Interviewer: A protein surface mixes oily side chains that favor burial with polar groups that need partners once water is displaced. How does a small binder satisfy both? Our target is a MEKHLA domain-containing protein from the PVC group, possibly just one domain of it, and the minibinder has 89 residues.

Target: MSENYNSPELESHAELLQSSFRRLLGRDLVRSSPLSTATAIASSQVAILSHGTESDPQFNYANLAALQLFETTWSDLIGTPSRHSAEPVTEAERDALLKRVTLHGFIDDYQGVRISAKGQRFMLLNAIVWNLFDELGSYHGQAAALYEWRML

Starting binder: MSKFSEEDREYFKELLEYFGIDDPEIVELSEEIAEEFFDENPEFLKESNIFGFAYFFKMPYKAYKNGKYKDPEEFAEAVRKILERGVLI

Co-folded model of the target and the binder:
Amino acid sequence: MSENYNSPELESHAELLQSSFRRLLGRDLVRSSPLSTATAIASSQVAILSHGTESDPQFNYANLAALQLFETTWSDLIGTPSRHSAEPVTEAERDALLKRVTLHGFIDDYQGVRISAKGQRFMLLNAIVWNLFDELGSYHGQAAALYEWRML
Amino acid sequence: MSKFSEEDREYFKELLEYFGIDDPEIVELSEEIAEEFFDENPEFLKESNIFGFAYFFKMPYKAYKNGKYKDPEEFAEAVRKILERGVLI
């Protein structure tokens, strides 16, 4: 069953992804399009994911490219801890990079090895991670845009 | 002994004011949070990172001014919780 990326909840989340990205990086997350923001992000070739504010943050969004990259489905990914998709050997390096997101609101040189739901390892070569703050200043978690990767 | 020097603290305070964060209690608590962060993470202590850290406070301060936090202590707790979530995908 396909997820409805244009539900009110996901439309609101897509606006958060786009507006937070633009505020921090000074450019649009997805290219100009006659499509709604929700559809444009959902159908983008950039793999886009986010997690929430739980103490052990859980995935709360993945566009179609992200679901394909991680070889999973919305129902299998959403609600799982985001830390489980990284190789354990890179946790210390990942932690240092994530502190940089805290310091600058984003990082644009994120690299690392990730593992799909089927055990396929891939190296992120071009990824941006950013904090999600809404217009009122409330924190909603972090998001990643994955532009390039190499299968290992 | 704190690695976040008096000079670093003054620079950070000037940056908060530059970004429009001028509530005295918020400024004081934000300076305490900065000291805690850089003392725990001294490898990040340099001027560009102090700038970025001060910039980070703009959105939580906006939330405070909009009434999300009832007082400066709730603001500080919320900020510390965000900082503790250094984990991402």
């Amino acid at each position: 069953m396909s997820e409805n990326y244009n539900s009110p909840e996901l439309e609101s989340h897509a606006e958060l992804l786009q507006s937070s990205f633009r505020r921090l990086l000074g450019r649009d997350l997805v290219r100009s399009s006659p499509l709604s923001t929700a559809t444009a992000i959902a159908s983008s070739q950039v793999a886009i994911l986010s997690h929430g504010t739980e103490s052990d943050p859980q995935f709360n969004y993945a566009n179609l490219a992200a679901l394909q990259l991680f070889e999973t489905t919305w129902s299998d990914l959403i609600g799982t801890p985001s830390r489980h998709s990284a190789e354990p050997v890179t946790e210390a390096e990942r932690d240092a990079l994530l502190k940089r997101v805290t310091l600058h609101g984003f990082i644009d040189d994120y690299q690392g090895v990730r593992i799909s739901a089927k055990g396929q390892r891939f190296m992120l070569l071009n990824a941006i991670v950013w904090n999600l703050f809404d217009e009122l200043g409330s924190y909603h978690g972090q998001a990643a845009a994955l532009y390039e990767w190499r299968m290992l | 002994m704190s690695k976040f020097s008096e000079e670093d603290r003054e620079y950070f305070k000037e940056l908060l004011e530059y970004f429009g964060i001028d509530d005295p209690e918020i400024v004081e608590l934000s300076e305490e949070i900065a000291e805690e962060f850089f003392d725990e993470n001294p490898e990040f202590l340099k001027e560009s990172n102090i700038f970025g850290f001060a910039y980070f406070f703009k959105m939580p301060y906006k939330a405070y001014k909009n009434g999300k936090y009832k007082d400066p202590e709730e603001f500080a707790e919320a900020v510390r919780k965000i900082l503790e979530r250094g984990v991402l995908i």

Designer: Every structure and outcome here is computed, with no experiment behind it. The starting binder has no reliably modelled placement on the target. Each mutant builds on the best design so far, the incumbent.

Interviewer: Take I to F at position 89, the binder's last residue. Does it bind more tightly than the starting design?

Designer: Yes, more tightly, by prediction. A definite pose emerges, with F89 nestled against target L49, S50, H51, F59, Q142, A143 and A144, and its backbone hydrogen bonding to target Y110 and R114. A flat aromatic ring plausibly fills this mostly strand-lined pocket better than branched isoleucine. This becomes the incumbent.

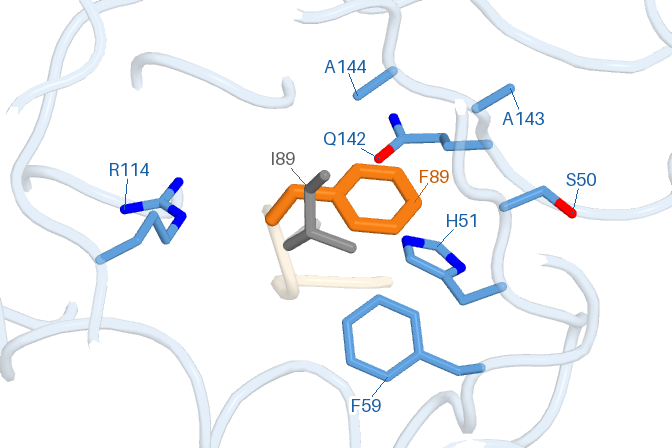
I to F at position 89, with the old side chain gray, the new one orange, and target residues including H51, F59 and Q142 blue. These views use one predicted model apiece and draw its polar contacts as dashes; only those that persist from model to model count as bonds in the text.

Interviewer: Rate R to H at position 85, in helix 4, with V to S at position 87, in the tail. Helps, hurts or neutral?

Designer: Helps, in the prediction. R85 only rests on target Y139. H85 also hydrogen bonds to it and to the target's G52 backbone, and packs against target T53 and P57. V87 grazes target H51, R94, L98 and Q142, whereas S87 hydrogen bonds to H51. Binder L88 gains target I107, while F89 loses its bond to Y110. Compact polar groups seem to suit this area, though neither change can claim the credit alone. Both stay.

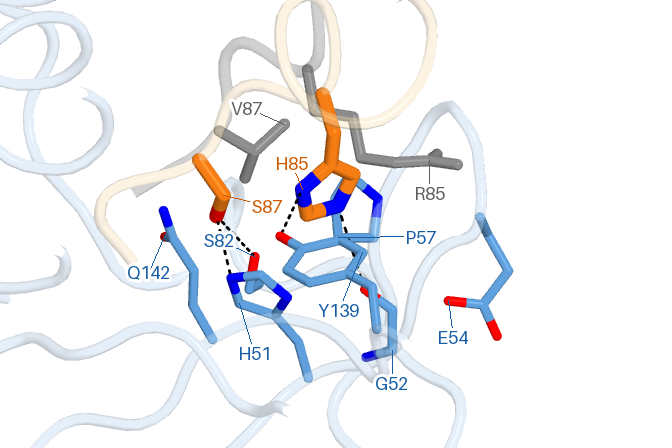
R to H at position 85 and V to S at position 87, with target H51, G52, P57 and Y139.

Interviewer: How would you describe the impact of A to G at position 78, in helix 4?

Designer: Positive for predicted binding, most likely. Neither residue holds a target contact, although binder S87 gains a backbone hydrogen bond to target R94. Glycine usually destabilizes helices, and the local contacts don't explain the benefit. It is kept.

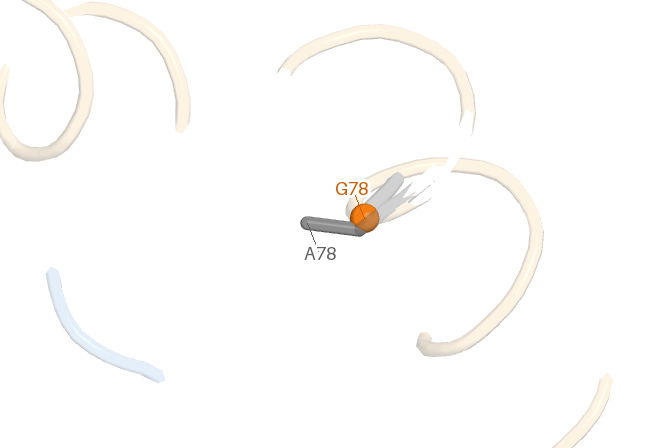
A to G at position 78, with no target residue near enough to draw.

Interviewer: Now R to K at position 9, S to D at position 48 and P to V at position 60. Tighter than the incumbent?

Designer: Yes, it is predicted to be tighter. Position 9, in helix 1, stays off the target. In helix 3, D48 brushes target H104, where serine had no steady contact, and V60 only skims target F133 and G137, where proline packed on F133. Binder N49 gains a hydrogen bond to H104, and binder F56 and N66 settle on target F133 and L136. Binder M59 and I82 lose G137 and F133, respectively. Removing proline may relax the helix, but the changes can't be separated. All three carry forward.

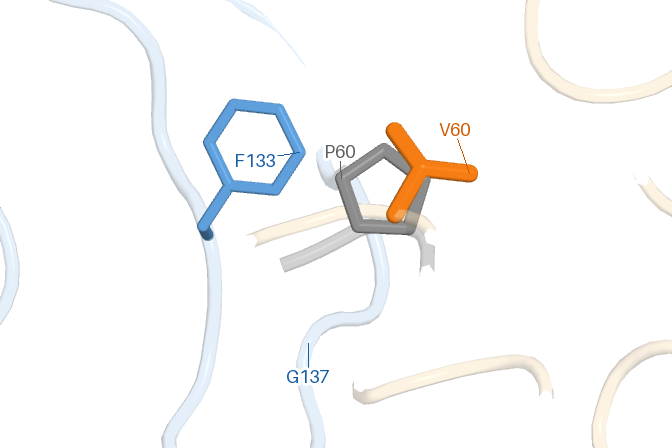
P to V at position 60, with target F133 and G137.

Interviewer: How do you rate F to K at position 53, also in helix 3?

Designer: It hurts predicted binding badly. F53 lies against target T102 and L103, and with lysine the model no longer finds a convincing pose. Presumably a flexible, charged chain cannot replace a ring covering that largely nonpolar patch. F53 stays.

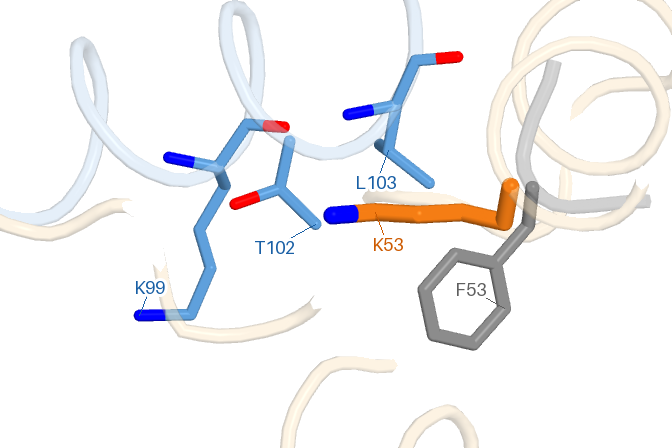
F to K at position 53, laid onto the earlier design's pose, with target K99, T102 and L103.

Interviewer: What is the impact of L to I at position 83, in helix 4?

Designer: Positive, the prediction suggests. Leucine hardly reaches target T102, while isoleucine packs against it. Binder F37 also gains T102, F53 forms a backbone hydrogen bond with target L103, and L88 picks up target I107 again, though binder M59 loses target R23. Branching nearer the backbone may seat the binder better along this target helix. This is the new incumbent.

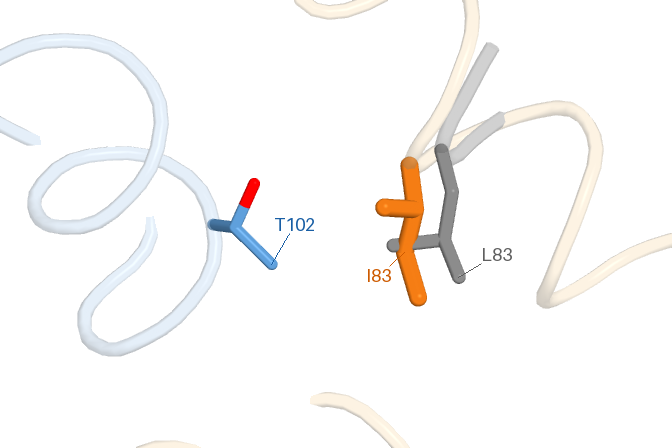
L to I at position 83, with target T102.

Interviewer: Consider E to D at position 6, L to S at position 15 and D to T at position 71. Does that mutant bind more tightly?

Designer: No, about as tightly, by prediction. The first two sit in helix 1 and the third in a loop, all without lasting target contact before or after. Binder Y55 gains target L24 and I82 regains target F133, to no evident benefit. The incumbent stands.

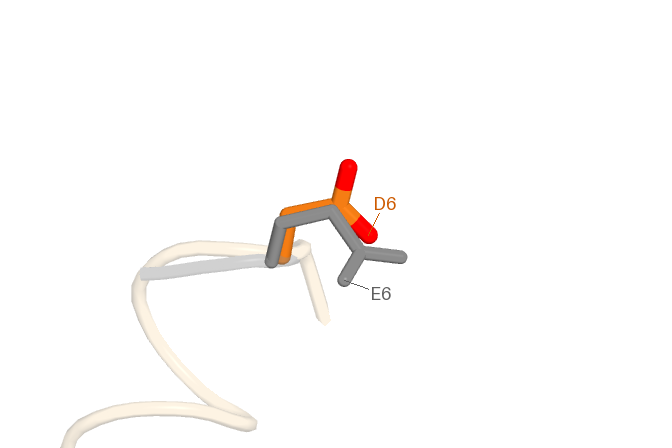
E to D at position 6, with no target residue within drawing range.

Interviewer: Rate L to S at position 15, F to Y at position 37 and K to L at position 62 together.

Designer: Neutral for predicted binding. Position 15 remains off the interface. In helix 2, Y37 covers target K99, T102 and L103, as phenylalanine does. In helix 3, L62 gives up lysine's hydrogen bond to the target's E135 backbone, keeps L136 and adds G137. Binder Y55, M59 and I82 gain target L24, R23 and F133, respectively, while I83 loses T102. Gains and losses could be cancelling. Nothing is kept.

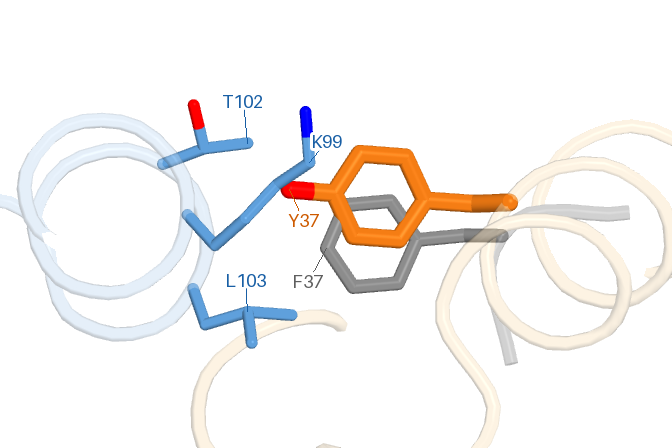
F to Y at position 37, with target K99, T102 and L103.

Interviewer: And the impact of K to L at position 62 alone?

Designer: Negligible, most likely, in the model. Again the bond to target E135 gives way to packing on G137, with L136 retained. Either that bond is worth little, as exposed ones often are, or leucine's packing compensates. K62 remains.

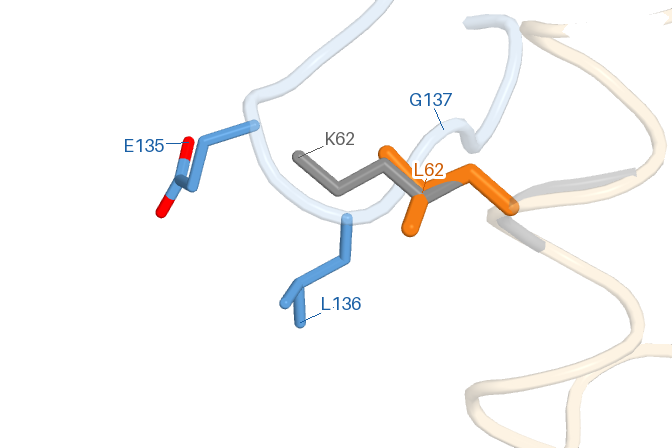
K to L at position 62, with target E135, L136 and G137.

Interviewer: Does L to A at position 88, in the tail, tighten binding?

Designer: No, it is predicted to bind less tightly. Leucine reaches target L97, L98, V101, I107 and V129, and alanine retains only L97. The backbone hydrogen bonds to target Y110 and Q142 survive, so the likely cost is an underfilled hydrophobic pocket. L88 stays.

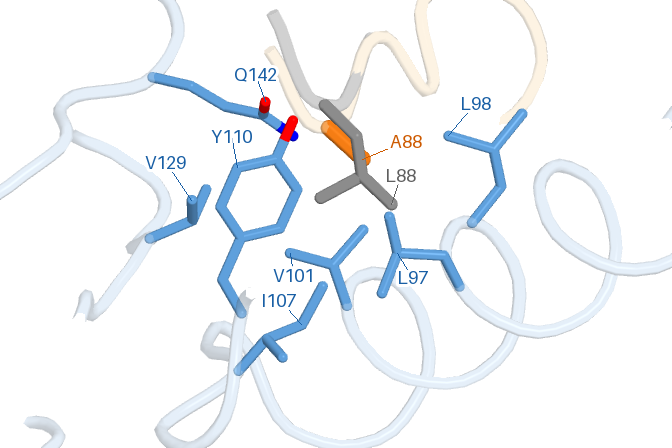
L to A at position 88, with target L97, L98, V101, I107 and V129.

Interviewer: F to Y at position 37 by itself: helps, hurts or neutral?

Designer: Neutral, as modelled. Both rings lie on target K99, T102 and L103, and the added hydroxyl shows no new hydrogen bond. The ring appears to do the work. The incumbent keeps F37.

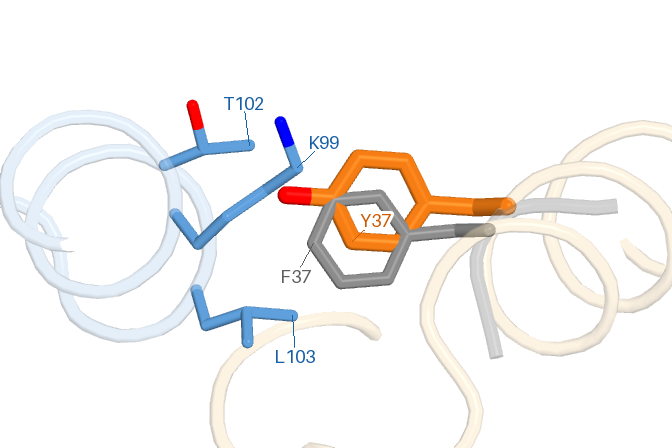
F to Y at position 37, beside target K99, T102 and L103.

Interviewer: What is the impact of pairing E to D at position 6 with F to Y at position 37?

Designer: Probably negligible for predicted affinity. Position 6 stays clear of the target, and Y37 keeps phenylalanine's partners. Binder F53 loses its packing on target T102 without apparent cost, suggesting that this particular contact is dispensable. Neither change is adopted.

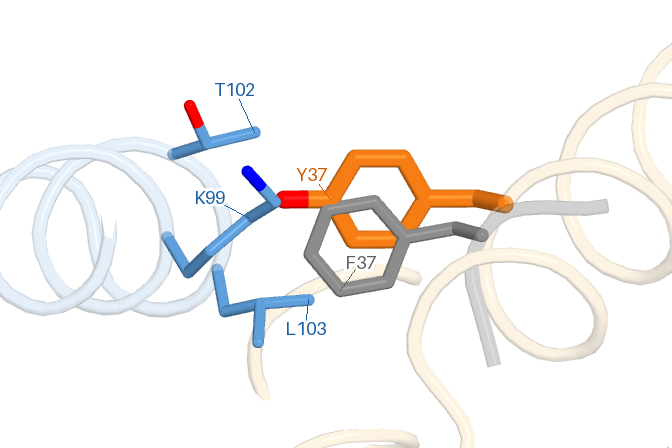
F to Y at position 37 in the paired mutant, with target K99, T102 and L103.

Interviewer: Is H to S at position 85 tighter than the incumbent?

Designer: No, it is predicted to be far weaker. By now histidine hydrogen bonds to the target's G52 and E54 backbones and to Y139, and packs on T53, P57 and Y139. Serine merely grazes target L98 and Y139. Binder F37 and I83 lose target T102, and F53 loses its backbone bond to L103. New contacts from binder F44, L88 and F89 to target R100, R94 and Y110, respectively, don't make up for it. Serine is polar but apparently too short to bridge these loops. H85 stays.

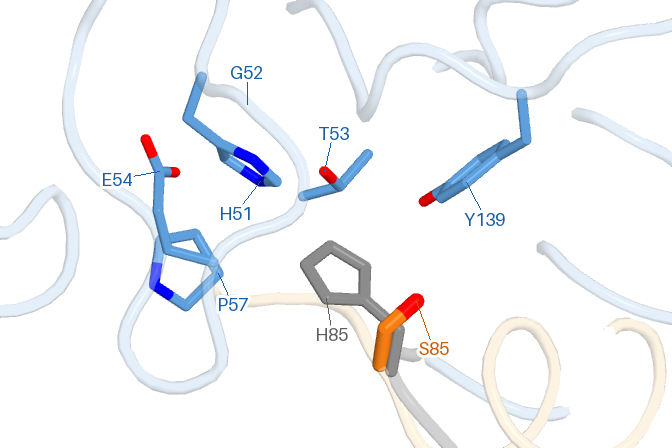
H to S at position 85, with target G52, T53, E54, P57 and Y139.

Interviewer: Rate L to F at position 88.

Designer: It hurts severely, by prediction. F88 leaves leucine's pocket for the one binder F89 normally fills, among target L49, S50, H51, F59, A143 and A144. Its backbone bonds to target R114 instead of Y110 and Q142. F89 now lies on Y110 and binder F44 gains target R100, but the same contacts with T102 and L103 disappear as in the previous mutant. I infer that the ring fits leucine's pocket poorly and shifts the tail out of register. Alanine seems too small and phenylalanine too bulky, so L88 remains.

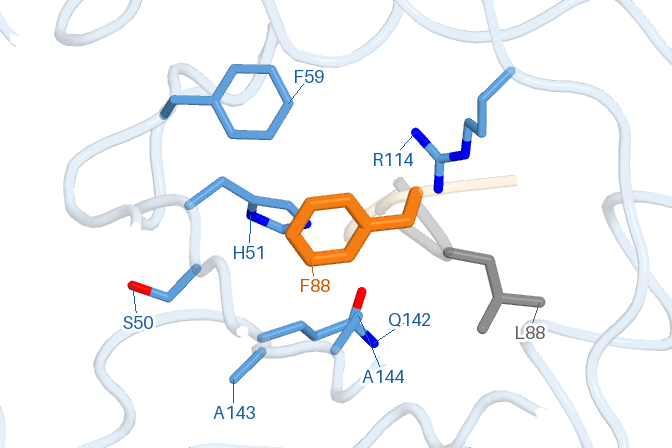
L to F at position 88, with target S50, H51, F59, R114 and Q142.

Interviewer: How would you describe the impact of A to H at position 63, in helix 3?

Designer: Strongly negative, the prediction says. Alanine sits against target G137 and makes a backbone-to-backbone hydrogen bond with L136. With histidine, no dependable pose remains. Such a close approach probably leaves no room for a ring. A63 stays.

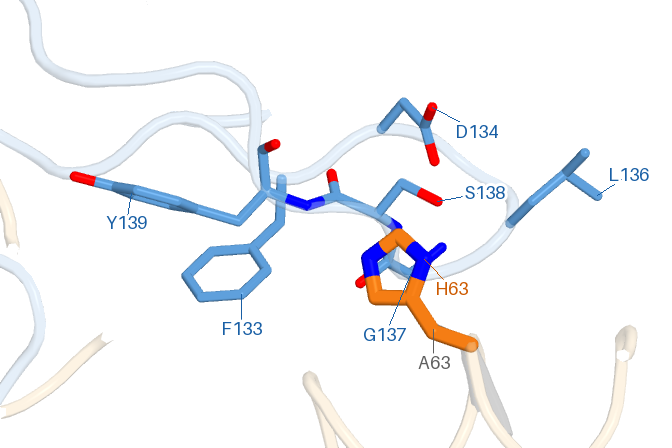
A to H at position 63, laid onto the earlier design's pose, with target L136, G137 and S138.

Interviewer: Which design comes out best overall?

Designer: The incumbent established by L to I at position 83, which also carries K9, D48, V60, G78, H85, S87 and F89. Its interface is confidently modelled, and its predicted binding is far better than the start's.

Final binder: MSKFSEEDKEYFKELLEYFGIDDPEIVELSEEIAEEFFDENPEFLKEDNIFGFAYFFKMVYKAYKNGKYKDPEEFAEGVRKIIEHGSLF

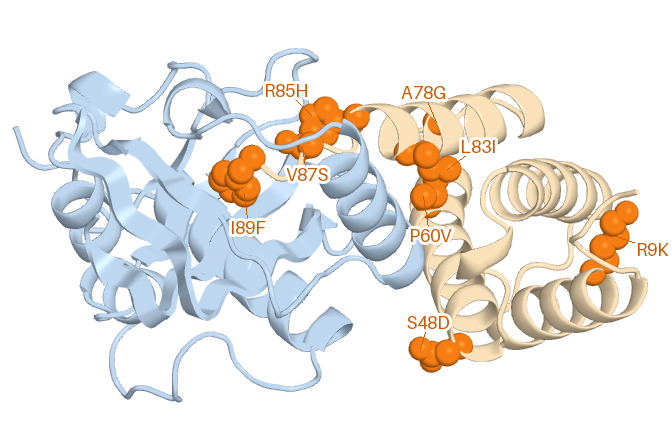
The final complex, with the target pale blue, the binder pale orange, and side chains that differ from the start as orange spheres.

Interviewer: So what does this target want from a binder?

Designer: The predictions favor a tail that fills neighboring pockets, with binder L88 among target L97, L98, V101, I107 and V129, and F89 against target H51, F59 and A144. They favor histidine at binder position 85, bridging the target's G52 loop and Y139. Serine at 87 supplies a bond to target H51, though its contribution is never isolated.

Along the target helix bearing T102 and L103, they favor binder F53, isoleucine at 83, and either phenylalanine or tyrosine at 37. Against the target's L136 and G137 loop, they favor a small residue at binder position 63, while 62 accepts lysine or leucine. The changes tried at 6, 15 and 71 make little apparent difference. For predicted affinity, avoid lysine at 53, a bulky ring at 63, a short side chain at 85, and anything much smaller or larger than leucine at 88.